# A nanobody against a bacterial DUF1499 protein

The starting design is a 126-residue nanobody that sits against a bacterial DUF1499 domain-containing protein, using all three CDR loops and part of its framework. All structures and binding effects described here are computed, and none has been measured.

Target sequence: MRDLPPCPATPNCVSTQAVRSRQRMDPIPYAGPLRAARARMLAVLQALPRTRIVEEGADVLRAECHSLVFRFVDDVEIRFDDTAKLIHFRSASRLGRSDFGVNRERMDHLRKAFLGGS

Starting nanobody: EVQLLESGGGLVQAGDSLRLSCAASGRTLSTYAMGWFRQAPGKEREFVAAISSSGDSTYYADSVKGRFTISRDNAKNTVYLQMNSLKPEDTAIYYCAAENLNPYSGGTVKDDEGYWGQGTQVTVSS

Co-folded model of the target and the binder:
């Protein structure tokens, strides 16, 4: 698994690999084969509002989440560590300084949906 | 229920300045991004300017950069568009718009909906 891009210092990025504790989140554990975990996460991403999948690789998913009116973009990157059975992720806004918690709340939502089978 | 009401439009001459206001009612919009779109006759509605909920980030269409300034006063629940050096191509109906950028608050995903004002006419004569 390749490392996720680092977060900038601004409070509009969260990552499972972030150095700053305010930006850090726990990775999501999974069981079973990588392909099944990837398919499940893909389905969860596709259920998000105004989300476009921009890359589907063997161990990576990338998506763009767009706001409805002003078309602001947040970038989501998901990487699977099949050795550790962990999903790493980064969610970051392209512009501005503050995201008002949207990137963290998005990834909390994805975690619940992935783990809860919904 | 959110209602946006624009004011400040009118007929001006090229080179003049004009200030638009958009007052929001029904809900405090301090957590909403706000901004302006415009629609000229026979054209599609186009983005003009946006401001983040805190006011610390602003965005402008290239055609208005350096001439227009967006600002907000969250205590008055109002966003403003200062339009300087107006040109005939700025003639349009100007619409205020608002959007909550965080649909995940409260633990459930809600469909985002944008809010739009009814518009105010700006006419710039040569």
């Amino acid at each position: 698994m390749r490392d996720l891009p680092p977060c900038p210092a601004t409070p509009n990025c969260v990552s499972t690999q972030a150095v700053r504790s305010r930006q850090r989140m726990d990775p999501i554990p999974y069981a079973g084969p990588l392909r099944a975990a990837r398919a499940r996460m893909l389905a969860v991403l596709q259920a998000l509002p105004r989300t476009r999948i921009v890359e589907e690789g063997a161990d990576v998913l990338r998506a763009e989440c767009h706001s409805l009116v002003f078309r602001f973009v947040d970038d989501v990157e998901i990487r699977f560590d099949d050795t550790a059975k962990l999903i790493h992720f980064r969610s970051a806004s392209r512009l501005g300084r503050s995201d008002f918690g949207v990137n963290r709340e998005r990834m909390d939502h994805l975690r619940k949906a992935f783990l809860g089978g919904s | 229920e959110v209602q946006l009401l624009e004011s400040g439009g009118g007929l001006v001459q090229a080179g003049d300045s004009l200030r638009l206001s958009c007052a929001a009612s029904g809900r405090t919009l301090s957590t909403y991004a706000m901004g302006w779109f415009r629609q000229a006759p026979g054209k599609e509605r186009e983005f003009v300017a946006a401001i983040s909920s805190s006011g610390d980030s602003t965005y402008y269409a290239d055609s208005v950069k350096g001439r227009f300034t967006i600002s907000r006063d969250n205590a008055k629940n109002t966003v403003y568009l200062q339009m300087n050096s107006l040109k005939p191509e700025d003639t349009a109906i100007y619409y205020c718009a608002a959007e909550n950028l965080n649909p995940y608050s409260g633990g459930t995903v809600k469909d985002d909906e944008g809010y739009w004002g009814q518009g105010t006419q700006v006419t710039v004569s040569s």

Numbering is sequential along each chain, with no antibody scheme. Residues belong to the nanobody unless marked "target".

Target F70 nestles among A33, F37, F47, A50 and A97, while E99 hydrogen-bonds to the backbone of the same target loop. CDR2 meets target F72, L95 and F100, and CDR3 extends to the target helix bearing V102, E105, R106 and H109. Each trial makes replacements in the parent sequence, meaning the best design so far, and is compared with it.

## CDR2 and the helix contacts

Trial 1. What do A50T, S54W, N102H and Y104D do together? A50 touches target F70, S54 touches target F100, and N102 and Y104 hydrogen-bond to the target helix.

Prediction: The variant underperforms in silico and has no reliable bound pose. Losing the Y104 ring along the helix may contribute, but no single cause is isolated.

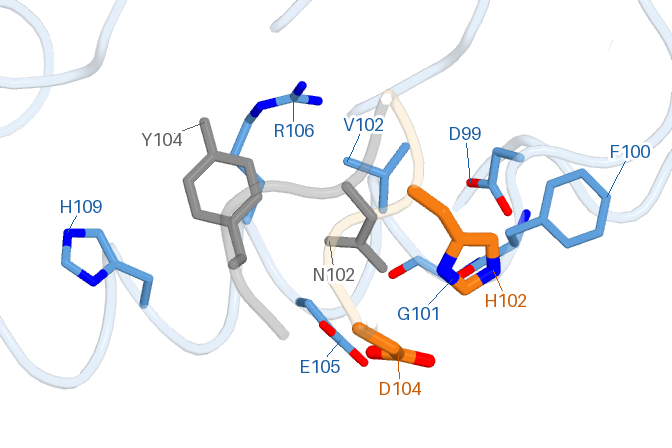
Y104D and N102H, laid onto the parent pose near target V102, E105, R106 and H109, with old side chains gray, new ones orange and target residues blue. Each close-up shows one of several predicted models, with close polar atoms joined by dashes; only those that persist from model to model count as bonds in the text.

Trial 2. What happens with S52I, where the CDR2 serine has no lasting contact with the target?

Prediction: Predicted affinity is higher, and S52I enters the parent sequence. I52 packs against target F72 and F100, and T31 also reaches target F100. Covering these aromatic rings probably outweighs the losses elsewhere, including the salt bridge from D112 to target R50.

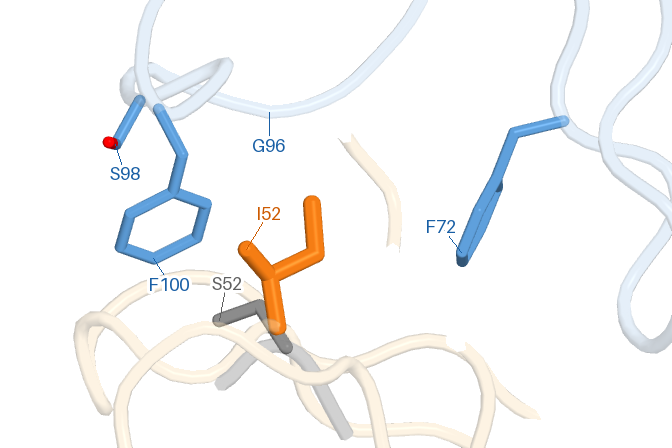
S52I beside target F72 and F100.

## Around the target F70 loop

Trial 3. How do S57D, Y59P, E99N and V109Y fare? S57 and Y59 hydrogen-bond to the target backbone at R97 and G96 respectively, E99 grips target S67 through F70, and V109 touches target P49 and H109.

Prediction: Predicted affinity is about the same, so the parent sequence stays. N99 keeps bonds to the backbone of target V69 and F70, D57 takes over the bond to target G96, and the G106 and G107 backbones reach target E105. These gains may offset lost bonds to target S67 and L68.

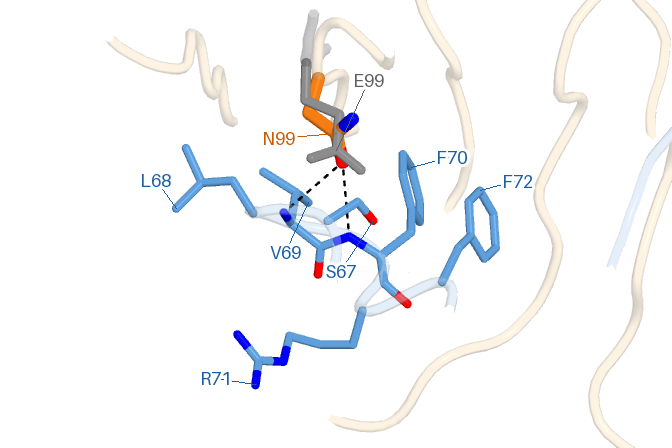
E99N beside target S67 through F72.

Trial 4. What follows from G114L, at a CDR3 glycine that only grazes target L68 and V69?

Prediction: The variant matches the parent sequence in silico and is not kept. L114 lies against target V69, but E99 and W116 stop packing there, which suggests that contacts are mostly exchanged.

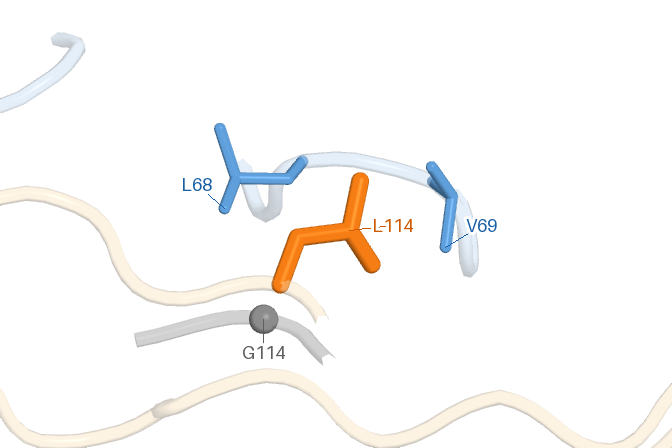
G114L beside target L68 and V69.

Trial 5. What does G35W do, where the CDR1 glycine lies just within reach of target F70?

Prediction: Predicted affinity is far lower. W35 contacts target V69, F70 and V102, but the nanobody now sits differently. The original pocket probably has no room for tryptophan.

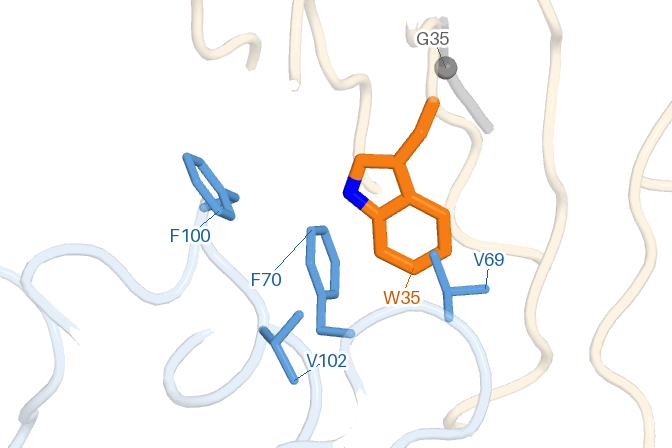
G35W near target V69, F70, F100 and V102, with the parent laid onto the new pose.

Trial 6. What is the effect of E99P, N102L and V109E? E99 holds the target F70 loop, N102 hydrogen-bonds to target F100 and E105, and V109 rests on target P49 and H109.

Prediction: This combination underperforms by a wide margin in silico, with no dependable pose. Proline is a plausible cause, since it constrains CDR3 and cannot make the side-chain hydrogen bonds that glutamate and asparagine offer.

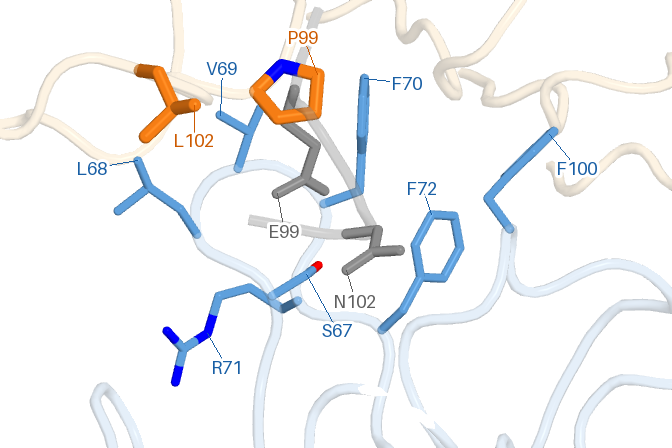
E99P and N102L, laid onto the parent pose near target S67 through F72 and F100.

Trial 7. How do I52T, A97K and V109Y compare with the parent sequence? I52 covers target F72 and F100, A97 skims target V69 and F70, and V109 meets target P49 and H109.

Prediction: Predicted affinity is much lower, and the pose is too uncertain to read contacts from. Lysine may bring charge into a hydrophobic pocket, while threonine offers the aromatic rings less nonpolar surface.

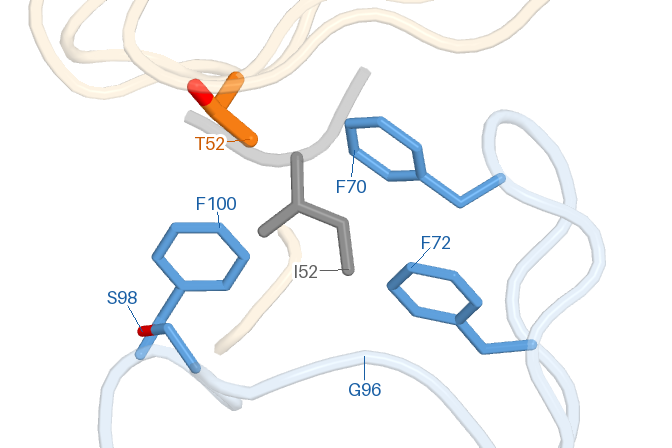
I52T near target F70, F72 and F100.

## The helix face and the pocket walls

Trial 8. What comes of A50V, Y104D, G107D and V109L? A50 touches target F70, Y104 lies along the target helix, G107 has no stable contact, and V109 touches target P49 and H109.

Prediction: The design underperforms in silico. V50 adds target F72 and L109 meets target L48 and H109, but neither aspartate finds a steady partner. Lost packing at position 104 and added negative charge near target E105 are likely costs.

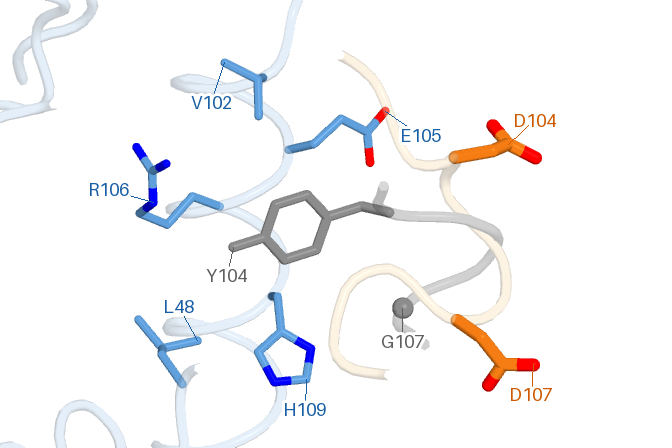
Y104D and G107D near target V102, E105, R106 and H109.

Trial 9. What about G35K, Y59L, A97V and G106E? G35 and A97 border target F70, Y59 contacts target F72, L95 and G96, and G106 has no regular partner.

Prediction: Predicted affinity falls far below that of the parent sequence, and no trustworthy pose emerges. Lysine at position 35 may crowd the pocket, as tryptophan seems to, though the other replacements could also contribute.

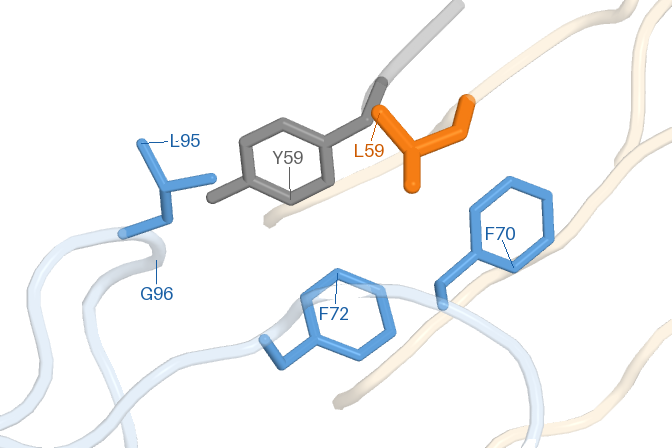
Y59L near target F72, L95 and G96.

Trial 10. How does the design respond to M34Y, S105T and V109Y? M34 brushes target F70, S105 makes no sustained contact, and V109 sits against target P49 and H109.

Prediction: It outperforms in silico, and all three replacements join the parent sequence. Y109 rests on target P49, while Y34 and T105 hardly touch the target. The G106 and G107 backbones now hydrogen-bond to target E105, and G106 also to target K112. The bonds to target E105 accompany V109Y in trial 3 too, so tyrosine may help seat this loop, although trials 3 and 7 show that it does not guarantee a gain.

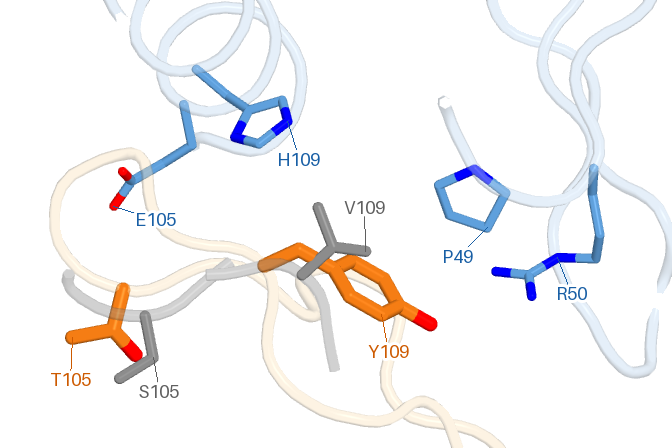
V109Y and S105T near target P49, R50, E105 and H109.

## CDR1 and neighboring contacts

Trial 11. What does L29I change, given that L29 has no consistent target contact?

Prediction: Predicted affinity is essentially unchanged, and L29 stays. I29 likewise has no steady partner, as might be expected of a conservative replacement outside the contact surface.

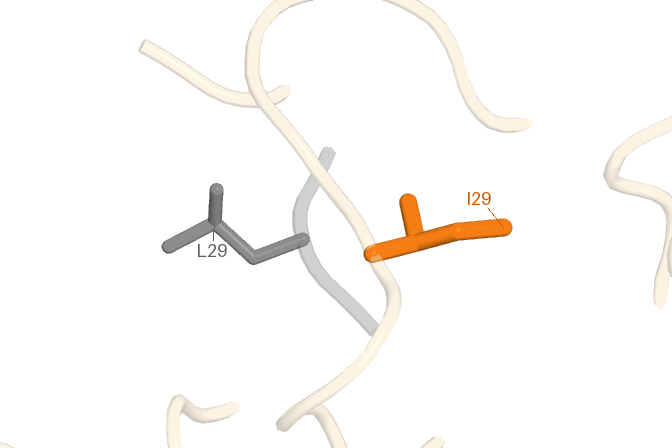
L29I, with no target residue close enough to draw.

Trial 12. Where do A33Y, Y104W and D112W lead? A33 touches target F70, Y104 spans the target helix, and D112 again forms a salt bridge with target R50.

Prediction: The variant underperforms heavily in silico. Each new ring finds contacts: Y33 with target F70 and F72, W104 with target L48 and the helix, and W112 with target R50, S67 and L68. However, the salt bridge goes, L101 leaves target F72, and N102 stops packing against target F100. The added bulk may disturb the existing fit.

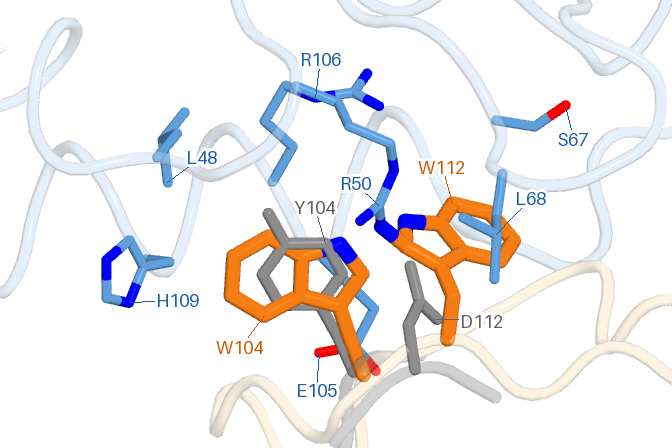
Y104W and D112W near target L48, R50, L68, R106 and H109.

Trial 13. What results from S30I, A33R, A50Y and E99Y? S30 grazes target F100, A33 and A50 flank target F70, and E99 hydrogen-bonds to that loop.

Prediction: Predicted affinity is far lower, with no credible pose to inspect. Large side chains probably fill the space that target F70 needs, and tyrosine is unlikely to reproduce the hydrogen bonds of E99.

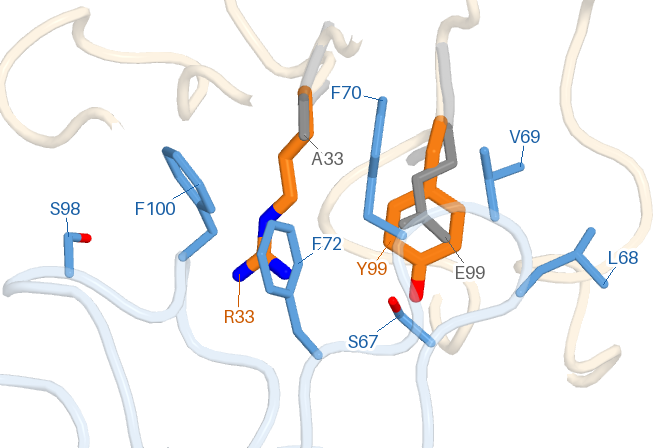
E99Y and A33R, laid onto the parent pose near target S67 through F70, F72 and F100.

## CDR3 along the target helix

Trial 14. How do I52V, G107A and Y109T perform? I52 contacts target F72 and F100, the G107 backbone hydrogen-bonds to target E105 and H109, and Y109 lies on target P49.

Prediction: Together they underperform in silico. V52 keeps only target F100, A107 and T109 make glancing contacts, and the backbone bonds of both G106 and G107 disappear. Reduced packing and a shifted CDR3 loop may share the blame.

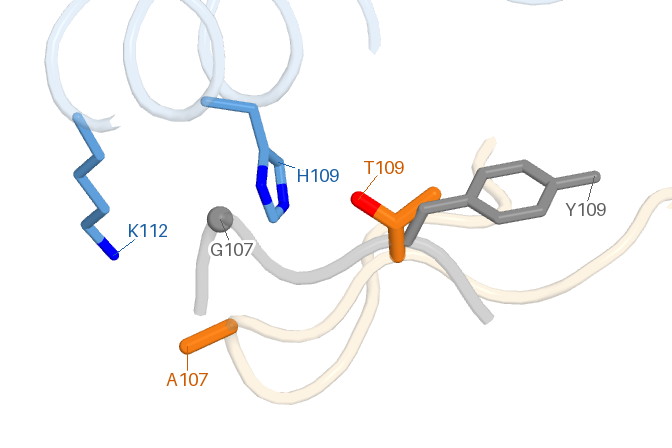
G107A and Y109T near target H109 and K112, with the parent laid onto the new pose.

Trial 15. What do S30T, N102L, Y104L and T108S bring? N102 contacts target F100 and V102, and Y104 spans the helix. S30 brushes target F100, and T108 brushes target H109 and K112.

Prediction: Predicted affinity is higher, and all four replacements are kept. L102 packs against target F100, V102 and E105, L104 touches only target H109, and T30 and S108 make little or no contact. Several CDR3 backbone bonds are lost, so the contacts do not fully explain the gain. Hydrophobic burial by L102 may compensate; its showing in trial 6 is confounded by E99P and V109E.

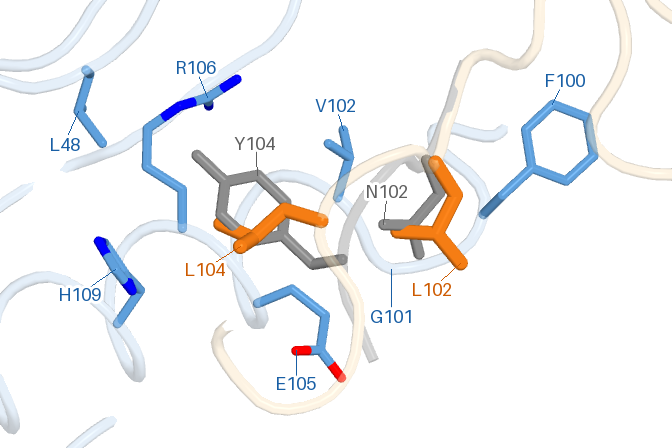
N102L and Y104L near target F100, V102, E105 and H109.

## The whole interface

The design from trial 15 is the best overall. It carries S30T, M34Y, S52I, N102L, Y104L, S105T, T108S and V109Y. Its interface is confidently modelled, and its predicted affinity is far higher than that of the starting design.

Final nanobody: EVQLLESGGGLVQAGDSLRLSCAASGRTLTTYAYGWFRQAPGKEREFVAAIISSGDSTYYADSVKGRFTISRDNAKNTVYLQMNSLKPEDTAIYYCAAENLLPLTGGSYKDDEGYWGQGTQVTVSS

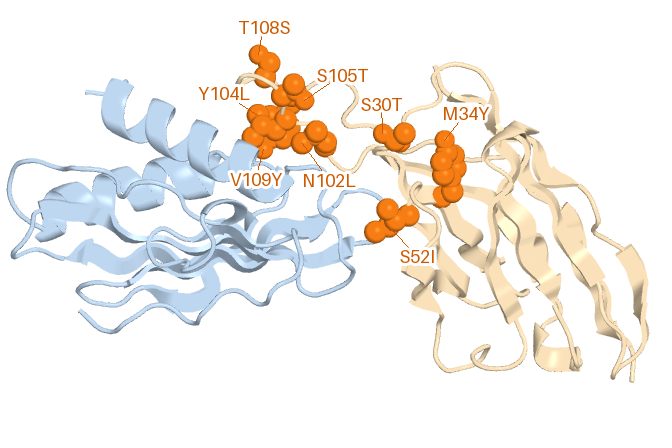
The final complex, with the target pale blue, the nanobody pale orange and side chains that differ from the start as orange spheres.

The predictions favor a hydrophobic pocket for target V69 and F70, with small residues at 33, 35, 50 and 97 and aromatic walls from F37, F47 and W116. Position 99 suits a side chain that hydrogen-bonds to this loop: glutamate, or asparagine in one combination. Target F72 and F100 favor nonpolar cover from I52, the only gain isolated by a single replacement, alongside Y59, L101 and L102.

Along the helix, the evidence comes from combined replacements. It favors leucine or tyrosine at 104, glycines at 106 and 107, and tyrosine at 109 against target P49, with D112 facing target R50. The predictions argue against bulk or positive charge in the pocket, proline or tyrosine at 99, and new acidic side chains facing the helix.